The target is the DRBM domain of bovine interferon-inducible double-stranded RNA-dependent protein kinase activator A.

Target sequence: TPIQVLHEYGMKTKNIPVYECERSDVQIHVPTFTFRVTVGDITCTGEGTSKKLAKHRAAEAAINILKA

Starting minibinder sequence: GNYNDVMSEEFRQEVLNIIKSKVGKEVDVEVTPEIEDMDFWLTFSKQTEKGIKRAIVAVVVEGLSAEEIYEIFRPIIEEAVKRVKQ

Folding the sequences together gives this model.
């Protein structure tokens, strides 16, 4: 998974990824979750209709930056 | 057979106890394992007049002891707790 890929990178570089979720309770909209991941100096966000999806999208964004 | 389970209830409780001892009683702490990703979801919450404030931090636990988890993730844990208290 992207979570595991990012974790292995973080362990090797001593920059363990940290994930944080912002909860939104806007009740008139489809619920969205935003996760923010920080690994070293890189900070990325992901959004999704579930917490797991948002977390995975944040990790994917970070991986894409690291691959560049 | 099951040769290894780093996501054991004993480990979860150890992590929970360490975090609770560090963050104090003002904020409720829950630790929820996410086996597929090998991480724990740390949920910090506090009841306020406007409802429950909640912050969720996901920490990958593979290859780490309970003490290492708190030490490595202390800054984001403390930030999450501060946000819930505000």
């Amino acid at each position: 998974t992207p979570i595991q890929v990012l974790h292995e990178y973080g362990m090797k570089t001593k920059n363990i990824p940290v994930y944080e979720c912002e909860r939104s309770d806007v009740q008139i909209h489809v619920p969205t979750f935003t996760f923010r991941v920080t690994v070293g100096d890189i900070t990325c966000t992901g959004e999704g209709t579930s917490k797991k999806l948002a977390k995975h999208r944040a990790a994917e964004a970070a991986i894409n930056i690291l691959k560049a | 057979g099951n040769y290894n389970d780093v996501m054991s209830e004993e480990f979860r409780q150890e992590v929970l106890n360490i975090i609770k001892s560090k963050v104090g009683k003002e904020v409720d702490v829950e630790v929820t394992p996410e086996i597929e990703d090998m991480d724990f979801w740390l949920t910090f919450s506090k009841q306020t007049e406007k409802g429950i404030k909640r912050a969720i931090v996901a920490v990958v636990v593979e290859g780490l002891s309970a003490e290492e988890i708190y030490e490595i993730f202390r800054p984001i844990i403390e930030e999450a707790v501060k946000r819930v208290k505000q």

All structures here are computed, and the effects on binding are predictions that no experiment has tested.

## Candidate 1: positions 62 and 64

Think of Glu62 to His with Leu64 to Gln, both in a binder loop, as a predicted downgrade to binding. In the starting design, Glu62 makes a backbone hydrogen bond to target His7 and Leu64 rests on target Met11. The candidate cannot be placed reliably, and neither substitution can be blamed alone. The start remains the working design.

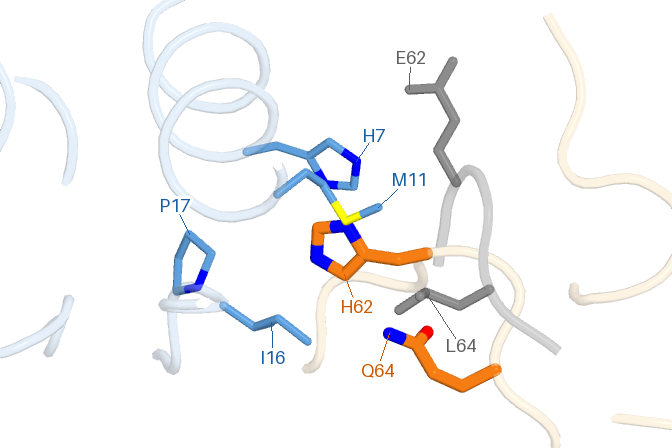
Glu62 to His and Leu64 to Gln, with old side chains gray, new ones orange, and target residues including His7 and Met11 blue. Here and below, any dashes link polar atoms that lie close in one sampled model; the discussion ignores those that don't recur across predictions.

## Candidate 2: position 64

Should binder Leu64 alone become Ser, recognition of the target is expected to deteriorate. No dependable complex emerges, but a small polar serine would plausibly give up the hydrophobic contact with target Met11.

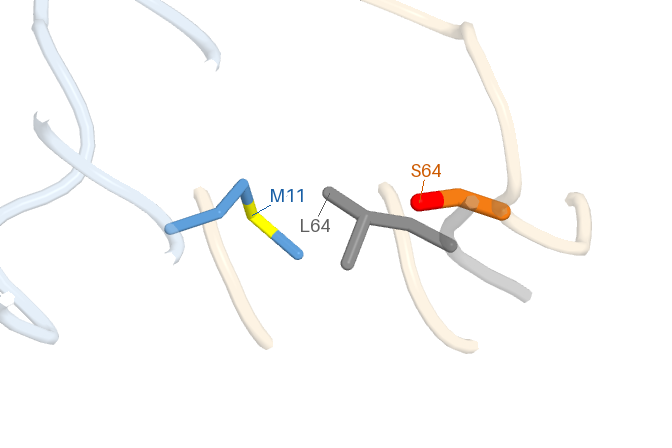
Leu64 to Ser beside target Met11.

## Candidate 3: position 73

Phe73 to Tyr, in the binder's second helix, is predicted to destabilize the complex. The phenylalanine lies against target Ile16 and Val18. Tyrosine adds only a hydroxyl, and with its placement uncertain, the contacts do not explain the loss.

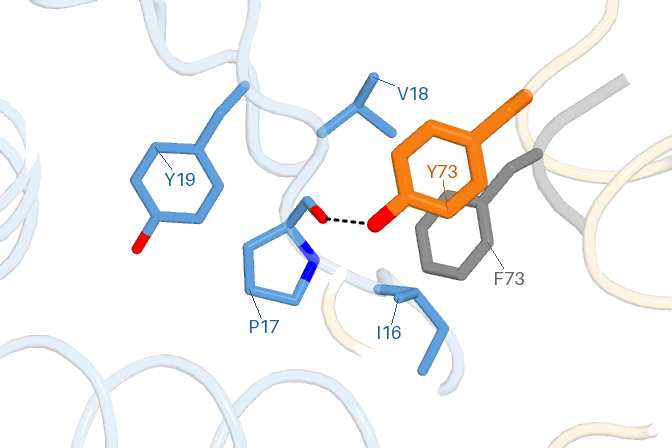
Phe73 to Tyr near target Ile16 and Val18.

## Candidate 4: positions 36 and 37

Glu36 to Asn with Asp37 to Asn seems to hurt modeled binding. In this binder loop, Glu36 pairs with target Lys52, while Asp37 pairs with target Lys55, touches Ile3 and hydrogen-bonds to His56. The new arrangement is unresolved, but neutral amides cannot form those salt bridges, which is a likely cost.

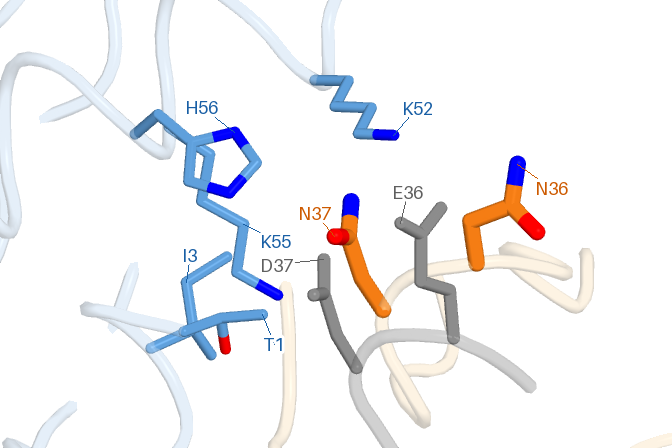
Glu36 to Asn and Asp37 to Asn near target Lys52, Lys55 and His56.

## Candidate 5: position 76

Ile76 to Leu, in the binder's second helix, counts as a predicted downgrade. Isoleucine sits against Val18 and Glu20 on a target strand. Leucine is just as hydrophobic but branches differently, so shape may matter, though there is no trustworthy structure to confirm it.

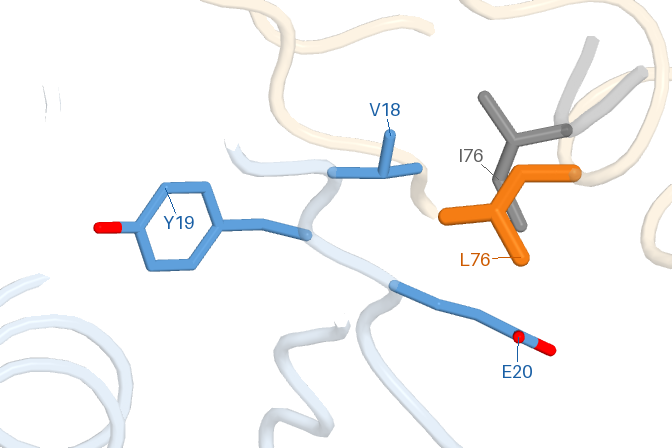
Ile76 to Leu beside target Val18 and Glu20.

## Candidate 6: positions 37 and 83

Should the binder take Asp37 to Gln and Arg83 to Leu, recognition is predicted to suffer. The pair removes the charges behind salt bridges to target Lys55 and Glu20, respectively. Either loss could matter, and the model settles on no clear binding mode.

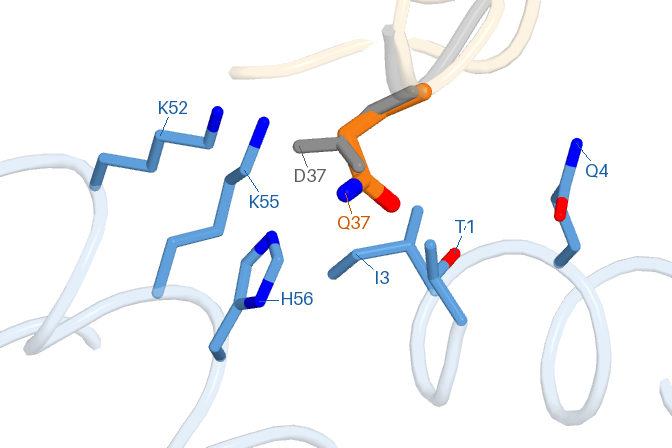
Asp37 to Gln, overlaid on the working design's pose, near target Ile3, Lys55 and His56.

## Candidate 7: positions 41 and 76

Trp41 to Asp with Ile76 to Met leaves the predicted stability of the complex about unchanged. On the binder's second strand, Trp41 lies against target Phe35, Lys51, Lys52 and Lys55; aspartate instead forms salt bridges with Lys51 and Lys55. Binder Met76 keeps target Val18 but lets go of Glu20.

Elsewhere, binder Glu34 and Asp37 lose their salt bridges, and binder Ile56 loses contact with target Lys51. Gains and losses may roughly cancel, and neither substitution is kept.

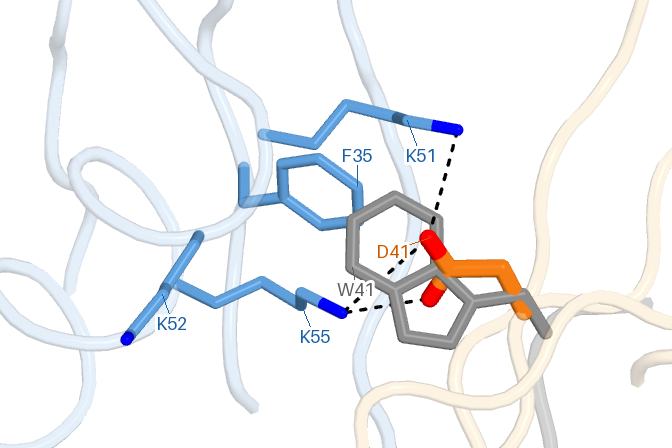
Trp41 to Asp among target Phe35, Lys51, Lys52 and Lys55.

## Candidate 8: position 37

Binder Asp37 to Tyr appears to weaken computed binding. Where the ring would sit is unclear, but it cannot replace the salt bridge to target Lys55 and may be too bulky beside Ile3 and His56.

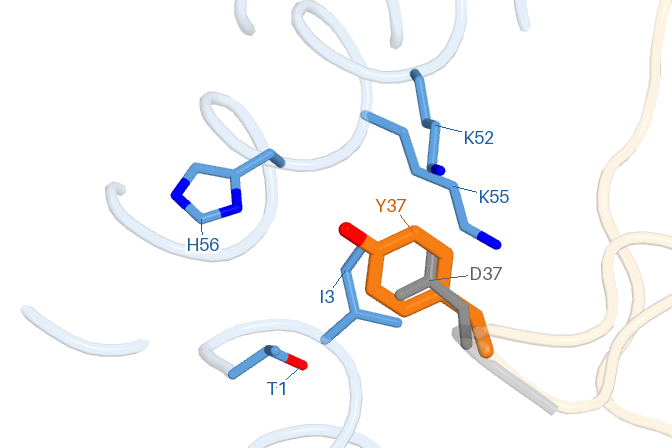
Asp37 to Tyr near target Ile3, Lys55 and His56.

## Candidate 9: position 83

Think of Arg83 to Tyr, in the binder's second helix, as a step down in predicted binding. Arginine pairs with target Glu20 but also lies near the like charge of target Arg36. The candidate has no reliable geometry; my inference is that losing the attraction outweighs relieving the repulsion.

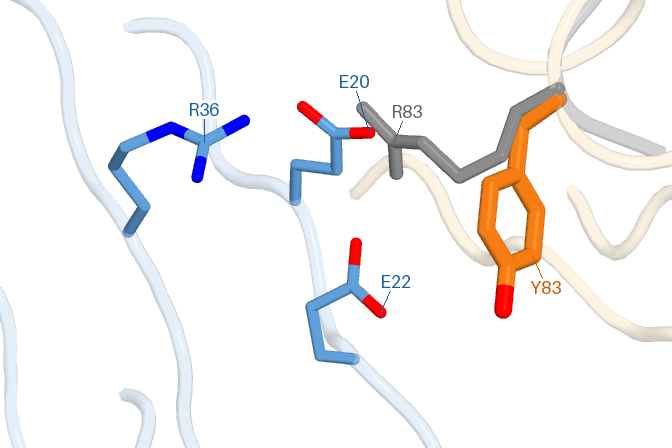
Arg83 to Tyr, overlaid on the working design's pose, near target Glu20, Glu22 and Arg36.

## Candidate 10: position 64

Should binder Leu64 become Phe, recognition is expected to stay much the same. The ring keeps target Met11 and reaches Ile16, while binder Glu34 gains packing against target Lys52. A hydrophobic side chain seems to suffice here, with no reward for extra size, and the working design keeps leucine.

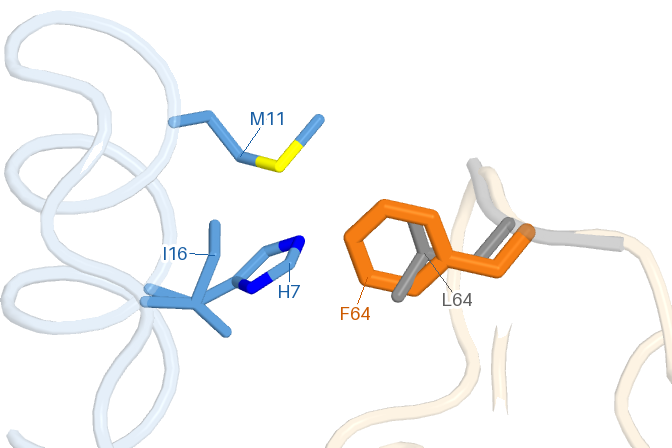
Leu64 to Phe beside target Met11 and Ile16.

## Candidate 11: position 73

Binder Phe73 to Trp destabilizes the modeled complex. The larger indole may not fit where phenylalanine meets target Ile16 and Val18, although the docking is too uncertain to show a clash.

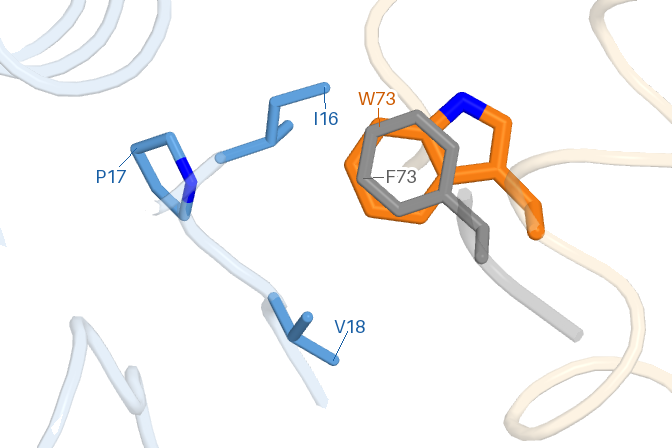
Phe73 to Trp near target Ile16, Pro17 and Val18.

## Candidate 12: position 41

Binder Trp41 to Arg seems to hurt predicted binding. No convincing complex forms in the model. Arginine gives up the aromatic surface against target Phe35 and brings positive charge toward Lys51, Lys52 and Lys55, so it is probably repelled where aspartate finds partners.

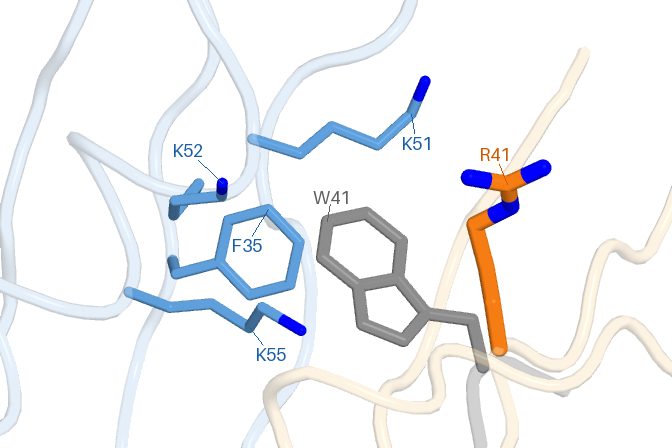
Trp41 to Arg among target Phe35, Lys51, Lys52 and Lys55.

## Candidate 13: position 79

Think of Glu79 to Lys, in the binder's second helix, as a predicted upgrade. The glutamate has no consistent target contact, whereas lysine forms a salt bridge with target Glu20, the likely source of the gain. Binder Val57 also settles against that glutamate, and binder Glu34 against target Lys52. This becomes the working design.

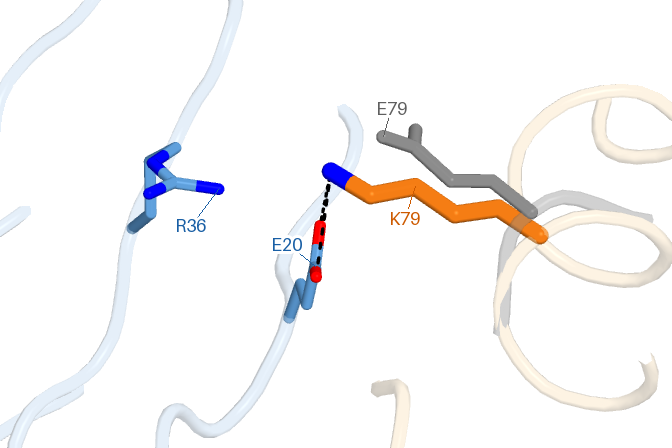
Glu79 to Lys near target Glu20 and Arg36.

## Candidate 14: position 39

Should Asp39 become Met on the binder's second strand, recognition is predicted to improve. Methionine trades a salt bridge with target Lys55 for packing against Ile3, Tyr19 and that same lysine. Binder Glu34 picks up a bridge to the lysine, while binder Val57 leaves target Glu20. The interface thus seems to bury more nonpolar surface while keeping the charge paired. Met39 is carried forward.

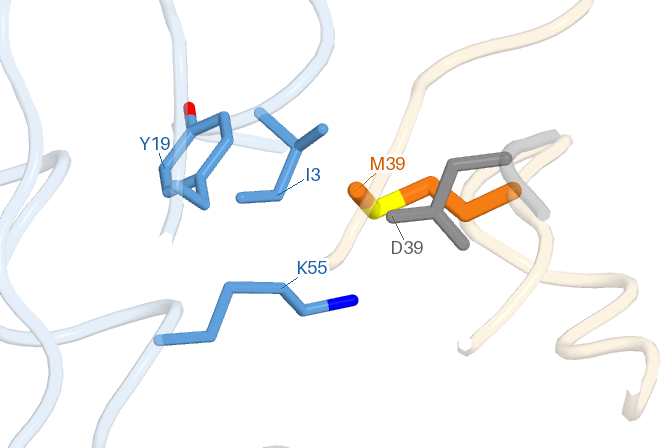
Asp39 to Met among target Ile3, Tyr19 and Lys55.

## Candidate 15: position 58

Ala58 to Ser, on the binder's third strand, is predicted to destabilize the complex. The backbone hydrogen bond with target Tyr19 survives, but packing on that residue gives way to a hydrogen bond with target Lys55. Binder Asp37 also loses a hydrogen bond to target Thr1 and its packing on His56. The new polar contact apparently does not repay these losses.

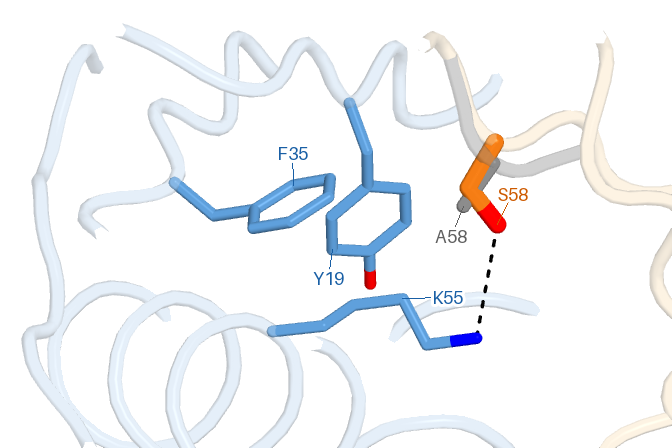
Ala58 to Ser near target Tyr19, Phe35 and Lys55.

## Candidate 16: positions 54 and 73

Arg54 to Glu with Phe73 to Tyr seems to help modeled binding. On the binder's third strand, Arg54 makes a backbone hydrogen bond to target Ser24; Glu54 instead pairs backbone to backbone with target Arg23 and forms a salt bridge to it. Binder Tyr73 touches target Ile16 and Val18, where Phe73 by now reaches only Ile16. Binder Ile56 gains target Phe33, and binder Arg83 bridges to target Glu22.

Since tyrosine alone fares worse in candidate 3, the charge reversal is a tempting explanation, but the background has changed and Glu54 is never tested alone. Both enter the working design.

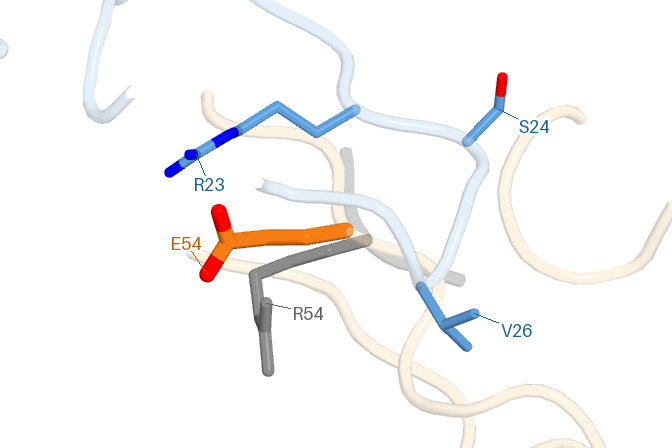
Arg54 to Glu near target Arg23, Ser24 and Val26.

## Candidate 17: position 37

Binder Asp37 to Glu amounts to a large downgrade in predicted binding. Its contacts with target Ile3, Lys55 and His56 give way to hydrogen bonds and packing with Thr1 and Gln4, and the binder sits differently on the target. The charge is conserved, so the extra methylene probably spoils a close geometric fit.

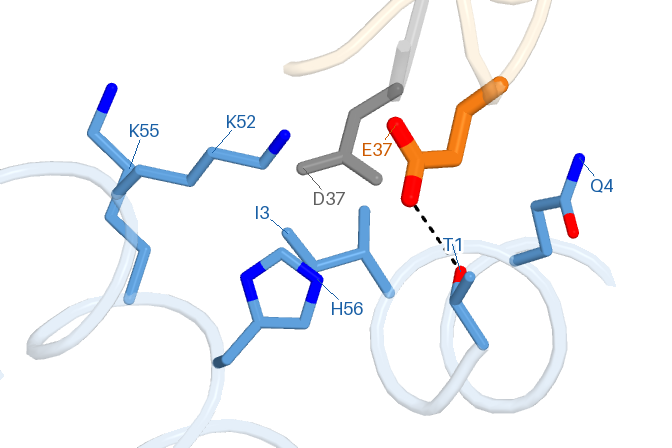
Asp37 to Glu near target Thr1, Gln4, Lys55 and His56.

## Candidate 18: position 53

Should Lys53 become Trp on the binder's third strand, recognition is expected to deteriorate. Lysine only grazes target Arg23 and Ser24, while tryptophan lies against both, and binder Glu54 gains contact with target Ile28. However, binder Glu34 loses its salt bridge to target Lys52. That may offset the added packing, though the contacts give no firm explanation.

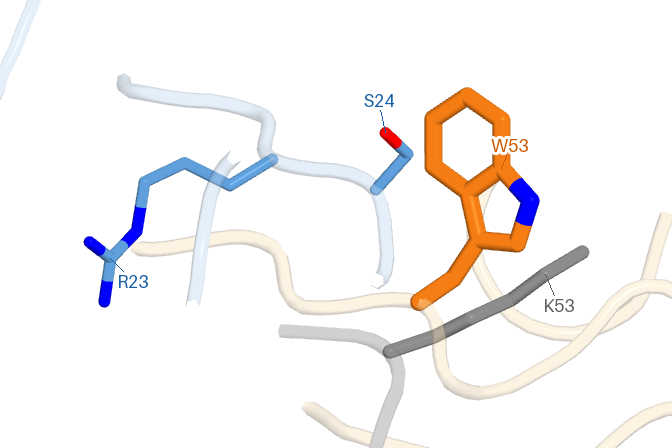
Lys53 to Trp beside target Arg23 and Ser24.

## The final design and what the target wants

The best design is candidate 16, which carries Asp39 to Met, Arg54 to Glu, Phe73 to Tyr and Glu79 to Lys. It is predicted to bind far better than the start, and its interface is modeled with confidence.

Final sequence: GNYNDVMSEEFRQEVLNIIKSKVGKEVDVEVTPEIEDMMFWLTFSKQTEKGIKEAIVAVVVEGLSAEEIYEIYRPIIEKAVKRVKQ

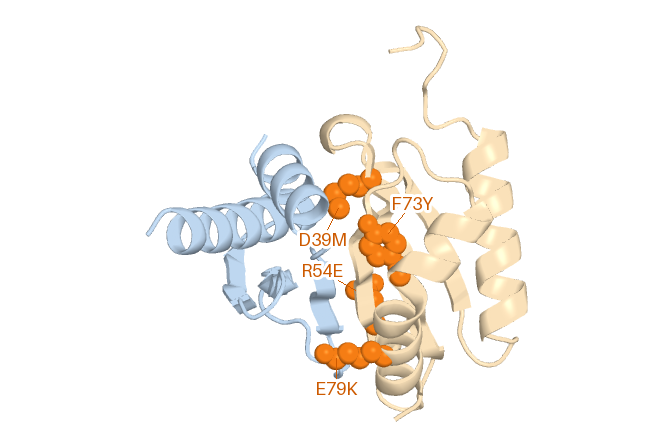
The final complex, with the target pale blue, the binder pale orange and side chains that differ from the start as orange spheres.

The predictions favor a binder strand that pairs with the target's own, through the backbones of binder Glu54, Ile56 and Ala58 opposite target Arg23, Cys21 and Tyr19. Around it they favor nonpolar packing from the binder: methionine at 39, tryptophan at 41, a small alanine at 58, isoleucine at 76, and a single aromatic ring at 73, where tyrosine succeeds only alongside other substitutions. Leucine or phenylalanine suits position 64 in the starting design, though it makes no steady contact in the final one.

They also favor matched charges. Binder Glu34, Glu36 and Asp37 face target Lys52 and Lys55, with aspartate preferred over everything tried at 37. Binder Glu54 meets target Arg23, and binder Lys79 and Arg83 meet target Glu20 and Glu22. In the binder, the models argue against lengthening or neutralizing Asp37, positive charge at 41, serine at 58 or 64, uncharged replacements at 83, and tryptophan at 53 or 73.